The target is a DUF5082 domain-containing protein from Eubacteriales.

Target sequence: MSNHDRMEYLRDKIDEYRGYISELEEVCAFVRDMQSEIRNDHEEPIRSFDITSAGSWEGNLEKEAEDYRNEILCGIAAGQSLASDFISDVRNIIETLHEKIEDYESELSSLEAAQDDSGY

Starting minibinder sequence: EDASLGKEAGELFIEFLESLADEFKKISEYIKDLAEELLEDEDDDDDDDDLFEKLAESSGAFKKEQKDMEDIRKKLKKIIE

Backbone model:
């Protein structure tokens, strides 16, 4: 591969990886927004719902409602943990992409300098 | 009368479960579409072959959470019918 062809390849990969980083940042923002919605619109209301003080649950219905509330909250906790792990994994991917870009930029700079030296 | 109030709490939990399942579905579908796009955009370049595979796995995990919420919803609906 000629220096010109290698330099074009490097520029294309740098642009490609920057595009990936932008998309990955968008999905992280989306997932963070979903975590906030789940916490504020679902977890907080269901956790604070007063099953006991309603006082009107008969027999084992109160226990069943508490059991289902706990099952739902457990599912929410699992989903929130998955969301946090996903965001952490994506941040590691973004960091790796930044490192690859830095390496490509360093090689591109070296090729640019060599091109200048070889000029006629 | 008292059974009616228990049914109202059950219907509220069903509404929360429907919304939760939809939220996990949205997350799963967004991640799946992104992973497919990023993996299909890869050339024969070996440098990033496995970089995005975690996204596909994460999409599946959120789909499982969606199904878990739907399963709880179905059980609860049978109880309050």
């Amino acid at each position: 591969m000629s220096n010109h062809d290698r330099m074009e390849y490097l520029r294309d990969k740098i642009d490609e990886y920057r595009g990936y980083i932008s998309e990955l940042e968008e999905v992280c923002a989306f997932v963070r927004d979903m975590q906030s919605e789940i916490r504020n619109d679902h977890e907080e209301p269901i956790r604070s719902f007063d099953i006991t003080s309603a006082g009107s649950w008969e027999g084992n219905l109160e226990k069943e409602a508490e059991d289902y509330r706990n099952e739902i909250l457990c599912g929410i906790a699992a989903g929130q943990s998955l969301a946090s792990d996903f965001i952490s994994d994506v941040r590691n991917i973004i960091e790796t992409l930044h490192e690859k870009i830095e390496d490509y930029e360093s090689e591109l700079s070296s090729l640019e300098a060599a091109q200048d030296d070889s000029g006629y | 009368e008292d059974a009616s109030l228990g049914k109202e709490a059950g219907e509220l939990f069903i509404e929360f479960l429907e919304s939760l399942a939809d939220e996990f579905k949205k997350i799963s579908e967004y991640i799946k579409d992104l992973a497919e796009e990023l993996l299909e955009d890869e050339d024969d370049d070996d440098d990033d072959d496995d970089l995005f595979e975690k996204l596909a796995e994460s999409s599946g995990a959120f789909k499982k959470e969606q199904k878990d919420m739907e399963d709880i919803r179905k059980k609860l609906k049978k109880i309050i019918e």

Every structure and outcome here is a computed view of the interface, and none comes from a laboratory measurement.

## Variant 1

Binder Glu23 lies against target Met34 and Ile38, near the like-charged Glu37, while binder Lys75 forms a salt bridge with target Glu71. Does E23V/K75R gain or lose affinity relative to the start?

It gains predicted affinity and becomes the incumbent, the design on which further mutations are made. Val23 touches target Met34, Glu37 and Ile38, and Arg75 keeps the salt bridge. Relief of charge repulsion is a likely reason, though neither mutation is tested alone.

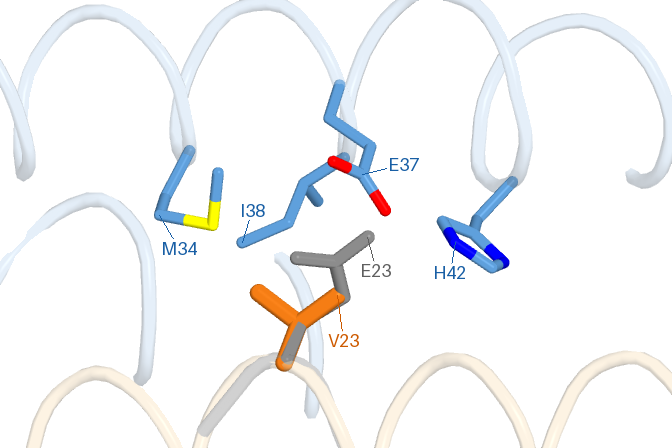
E23V is shown with target Met34, Glu37 and Ile38, the old side chain in gray, the new in orange and target residues in blue. In every panel, a dashed line is a polar contact in that particular model; a bond that most other predictions lack is treated as absent in the text.

## Variant 2

Binder Ala9, in the first helix, touches target Phe49 and Trp57. Is A9L likely to gain or lose affinity?

Likely neither: predicted affinity holds, and the incumbent stays. Leu9 trades target Trp57 for Ile51, while binder Phe13 loses target Phe49, so the larger side chain may only redistribute packing.

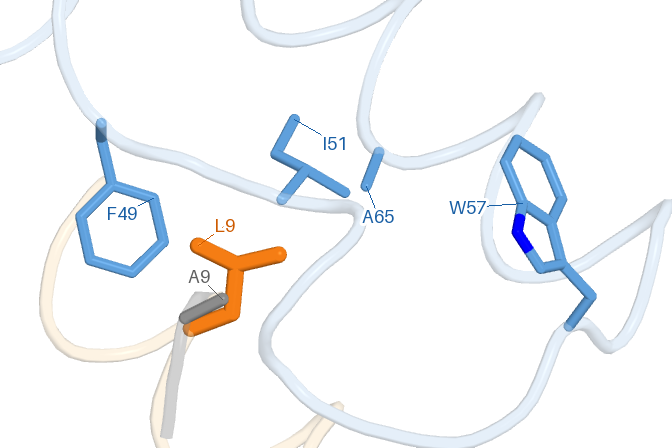
A9L beside target Phe49, Ile51 and Trp57.

## Variant 3

Binder Asp2 touches target Ser56 near the acidic Glu58, and binder Leu12 rests on target Phe49. Does D2A/L12F strengthen binding?

No, predicted binding stays about the same, and neither mutation is kept. Ala2 has no stable partner. Phe12 reaches target Pro45, Ile46 and Phe49, but binder Phe16 loses Pro45, among other shifts that may cancel out.

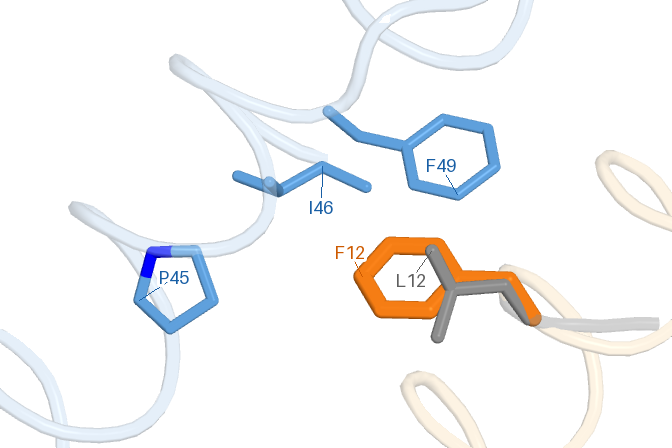
L12F beside target Pro45, Ile46 and Phe49.

## Variant 4

Binder Leu5 grazes target Ala54 and Ser56. In the binder's second helix, Leu51 touches target Thr96 and Leu55 touches target Phe86. How does L5I/L51I/L55A bind compared with the incumbent?

It is predicted to bind far more weakly and is dropped. Ile5 settles against target Ala54 and Ser56 and Ile51 moves to target Ile93, but Ala55 has no steady contact, and binder Phe52 loses target Tyr20 and Ile93. Lost hydrophobic packing along the second helix is a plausible cause, though no single mutation can be blamed.

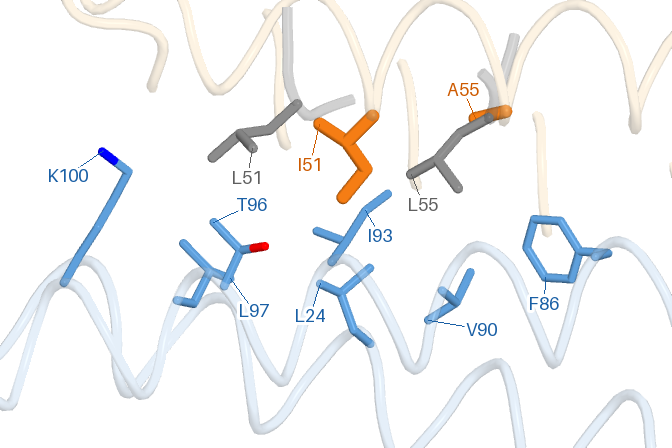
L51I/L55A with target residues including Phe86, Ile93 and Thr96.

## Variant 5

Binder Val23 touches target Met34, Glu37 and Ile38; binder Asp48 pairs with target Lys13 near Glu16; binder Leu76 meets target Tyr68. Does V23A/D48Y/L76F gain or lose affinity?

It loses predicted affinity and is set aside. Tyr48 reaches target Tyr17, Tyr20 and Leu97, and Phe76 adds target Trp57 and Ala65, but Ala23 retains only target Ile38. Binder Phe13 also loses target Ile72, and binder Phe52 loses target Ile93. The new aromatic contacts apparently fail to repay the lost packing.

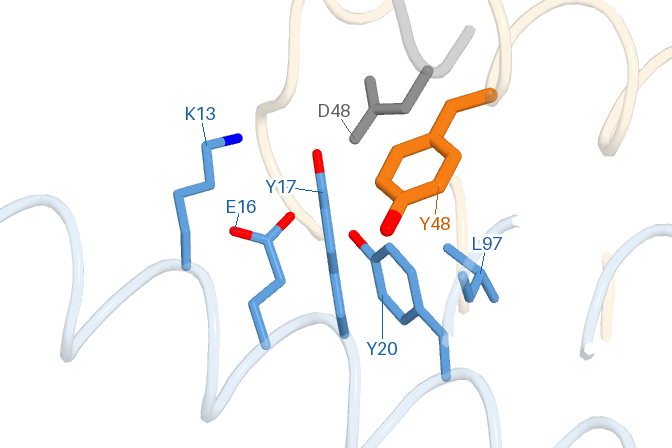
D48Y with target Lys13, Tyr17, Tyr20 and Leu97.

## Variant 6

Binder Leu12 touches only target Phe49. Is L12F alone likely to raise or lower affinity?

Predicted affinity probably holds, so Leu12 stays. The ring again adds target Pro45 and Ile46, while binder Phe16 leaves Pro45 for target His42, Ile72 and Ile76. The two rings may compete for one surface.

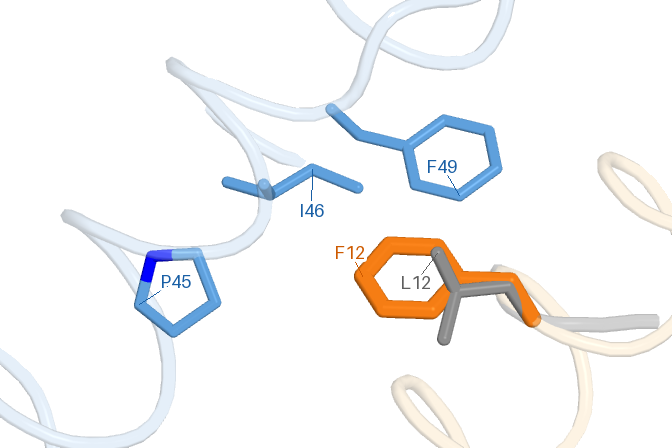
L12F with target Pro45, Ile46 and Phe49.

## Variant 7

Binder Phe24 sits against target Ile38 and Gly79, binder Glu42 brushes target Tyr20 from the loop, and binder Leu51 meets target Thr96. Does F24W/E42S/L51Y strengthen binding?

No, modelled binding is about the same, and the incumbent stands. Trp24 keeps the same partners, Ser42 remains peripheral, and Tyr51 adds target Ile93 as binder Phe52 loses it. Binder Lys54 also loses its salt bridge to target Asp89, so gains and losses may balance.

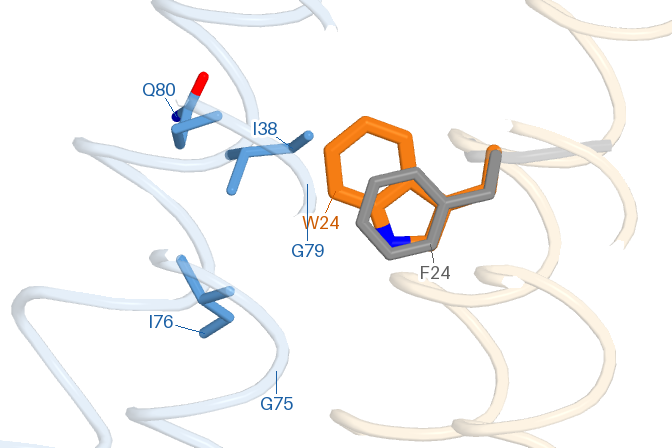
F24W near target Ile38, Ile76 and Gly79.

## Variant 8

Binder Phe16, in the first helix, lies against target Pro45 and Ile46. How does F16Q bind compared with the incumbent?

It is predicted to bind more tightly and becomes the incumbent. Gln16 keeps target Ile46 and hydrogen-bonds to target His42. Binder Ser19 and Leu20 now touch that histidine too, and binder Leu12 takes over target Pro45. Glutamine probably suits this site because its amide gives the histidine a polar partner while its slimmer shape lets neighbors close in.

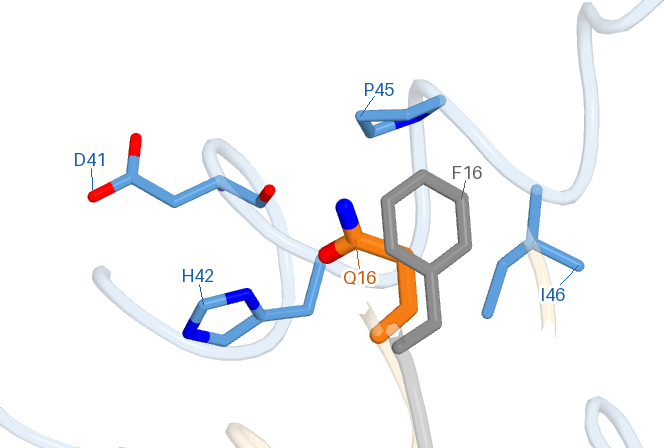
F16Q beside target His42, Pro45 and Ile46.

## Variant 9

Binder Leu5 now touches target Ala65. Does L5R gain or lose affinity?

Neither: predicted affinity is essentially unchanged, and the incumbent stays. Arg5 lies along target Phe49 and hydrogen-bonds to the backbone of target Asp50, perhaps only replacing what the leucine supplied.

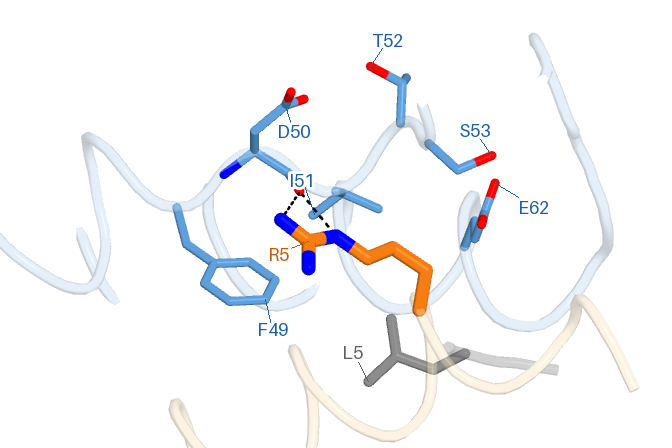
L5R near target Phe49 and Asp50, with the old binder laid onto the new pose.

## Variant 10

Binder Phe13 contacts target Ile46, Arg69 and Ile72. Is F13R likely to gain or lose affinity?

It is predicted to lose a great deal and is discarded. Arg13 gives up that packing and sits near the like charge of target Arg69. Repulsion and lost hydrophobic contact probably both contribute.

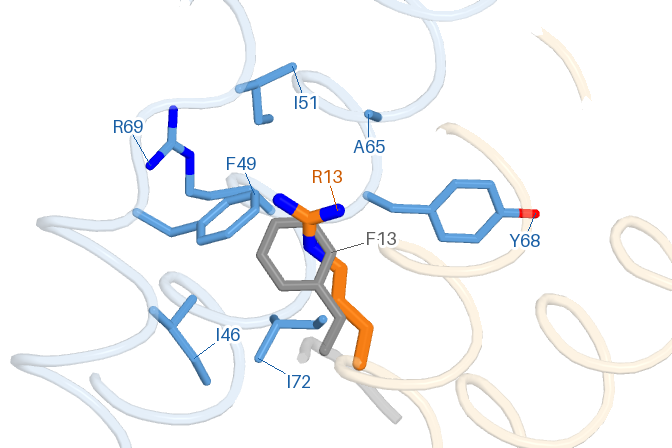
F13R among target Ile46, Arg69 and Ile72.

## Variant 11

Binder Met69, in the second helix, covers target Gly75 and Ile76. Does M69F strengthen binding?

No, computed binding stays about level, and Met69 remains. The ring touches the same residues, suggesting that either hydrophobic side chain serves here.

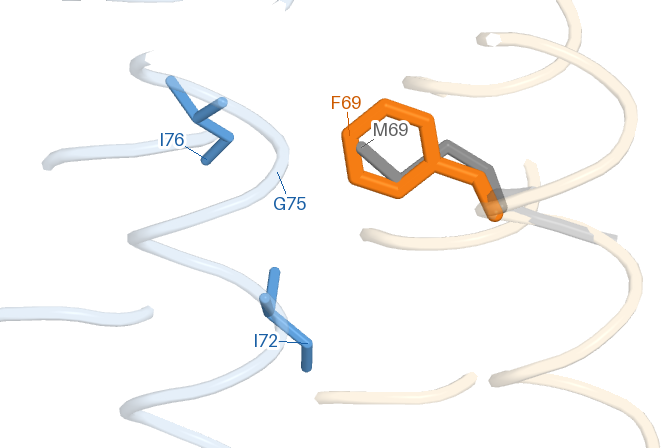
M69F beside target Ile72, Gly75 and Ile76.

## Variant 12

Binder Leu5 touches target Ala65, binder Leu12 meets target Pro45 and Phe49, and binder Glu65 lies along target Ala78, Gly79 and Leu82. How does L5R/L12F/E65K compare with the incumbent?

It is predicted to bind much as the incumbent does and is not adopted. Arg5 only skims target Ser53, and Phe12 gains target Ile46 as binder Phe13 loses it. Lys65 keeps the same partners, which suggests that charge matters little there.

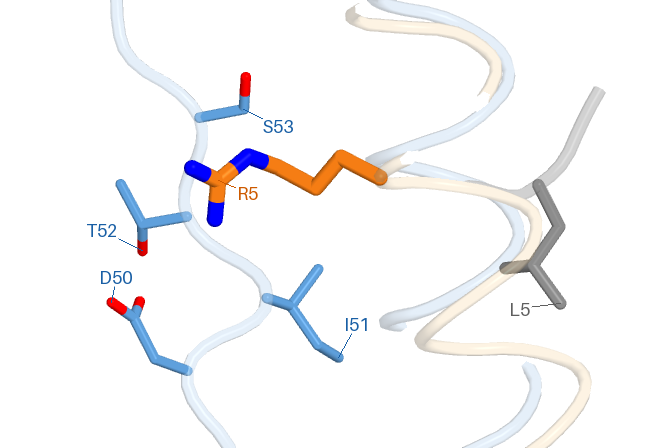
L5R near target Asp50 and Ser53, with the old binder overlaid on the new pose.

## Variant 13

Along the binder's first helix, Leu17 touches target Ile72, Val23 touches target Met34 and Ile38, and Tyr30 touches target Val27 and Phe30. Does L17K/V23N/Y30L gain or lose affinity?

It loses heavily in predicted affinity and is dropped. The binder cannot be placed reliably, so there are no new contacts to interpret. Putting charged and polar groups against hydrophobic surfaces may be responsible, but the three mutations cannot be separated.

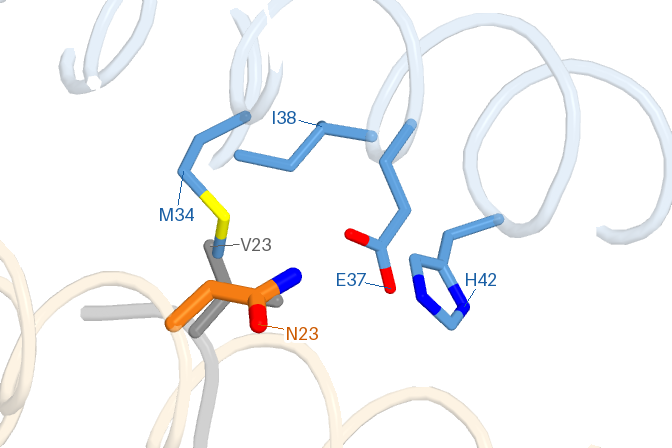
V23N with target Met34, Glu37 and Ile38.

## Variant 14

Binder Leu5 meets target Ala65, and binder Leu51 rests on target Thr96 and Leu97. Is L5R/L51H likely to gain or lose affinity?

Likely neither: affinity is expected to hold, and the incumbent remains. Arg5 hydrogen-bonds to target Ser53. His51 touches target Thr96 and Ile93, while binder Phe52 loses the latter, in what looks like an even exchange.

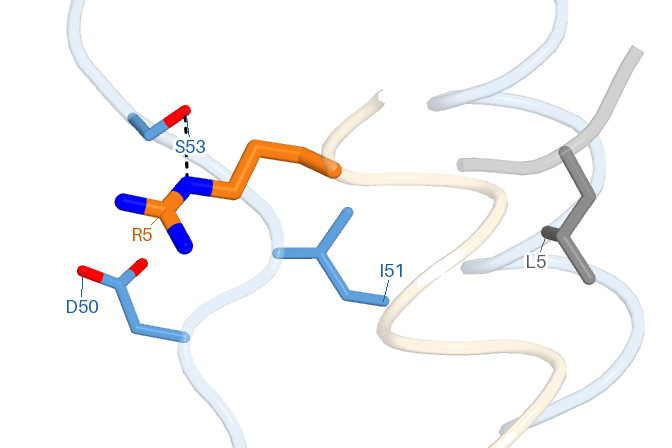
L5R near target Asp50, Ile51 and Ser53, with the old binder laid onto the new pose.

## Variant 15

Binder Leu5 touches target Ala65, and binder Gly10 has no lasting contact. Binder Asp48 pairs with target Lys13 and hydrogen-bonds to target Tyr17, near the acidic Glu16. Does L5R/G10L/D48L strengthen binding?

Yes, predicted binding strengthens, and all three mutations are kept. Arg5 touches target Phe49 and Ile51 and hydrogen-bonds to the Asp50 backbone. Leu10 covers target Leu61 and Ala65, and Leu48 meets target Tyr17, Leu97 and Lys100. Since L5R alone makes little difference, the new leucine packing plausibly helps, though each mutation's share is unknown.

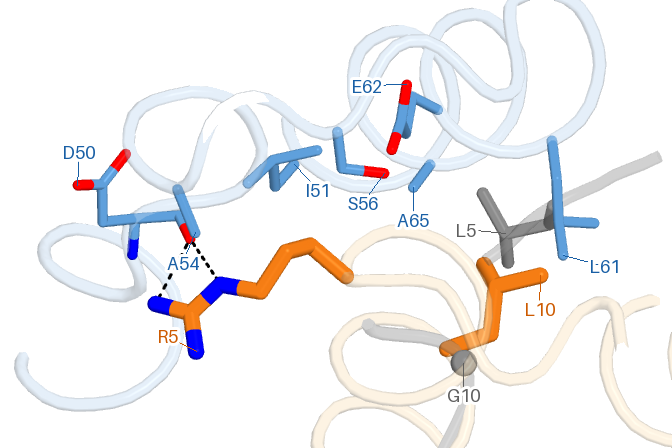
L5R/G10L near target Asp50, Ile51, Leu61 and Ala65, with the old binder overlaid on the new pose.

## Variant 16

Binder Asp47, early in the second helix, forms a salt bridge with target Lys100. How does D47E bind compared with the incumbent?

It is predicted to bind about equally well, so Asp47 stays. Glu47 makes the same salt bridge, and its extra length seems to add nothing.

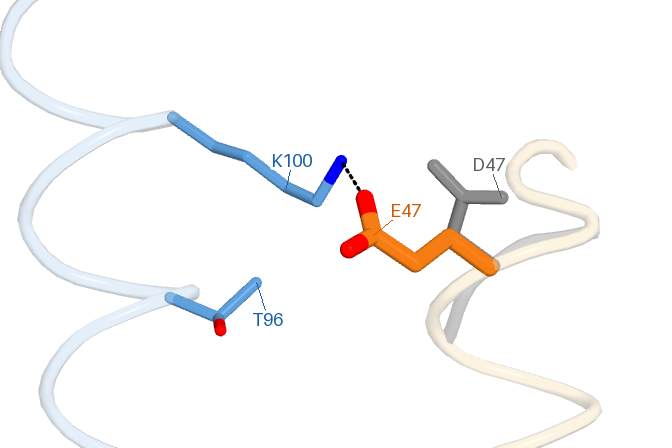
D47E beside target Thr96 and Lys100.

## The resulting design

The best design is variant 15, which carries L5R/G10L/F16Q/E23V/D48L/K75R. It is predicted to bind far better than the start, through a confidently modelled interface.

Final sequence: EDASRGKEALELFIEQLESLADVFKKISEYIKDLAEELLEDEDDDDDLDDLFEKLAESSGAFKKEQKDMEDIRKRLKKIIE

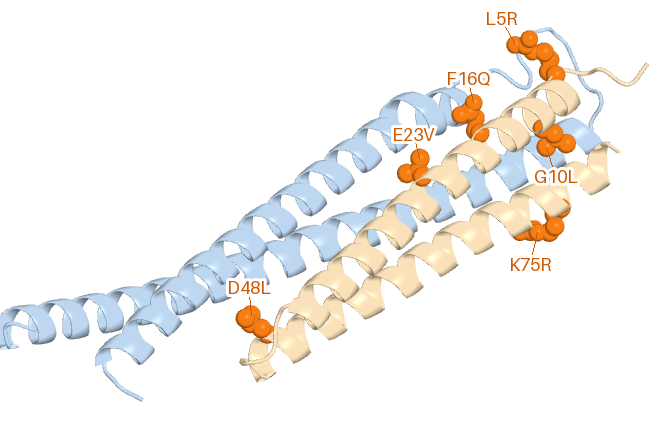
The whole final complex, with the target pale blue, the binder pale orange and side chains that differ from the start as orange spheres.

## What this target wants

The predictions favor a long hydrophobic face across both binder helices. The clearest anchor is binder Phe13, against target Ile46, Arg69 and Ile72. Evidence from combined mutations also supports keeping binder Leu17, Val23, Tyr30 and Leu55, and placing leucines at positions 10 and 48.

Polar groups are favored where they have a partner, above all binder Gln16 opposite target His42. The best design also pairs binder Arg75 with target Glu71 and binder Asp47 with target Lys100.

Extra bulk at binder positions 9, 12, 24 and 69 brings no predicted benefit in these variants, and new contacts often come at a neighbor's expense. The predictions argue against a positive charge at binder position 13 and, less directly, against shrinking binder Val23 or Leu55, or putting lysine at position 17 and asparagine at position 23.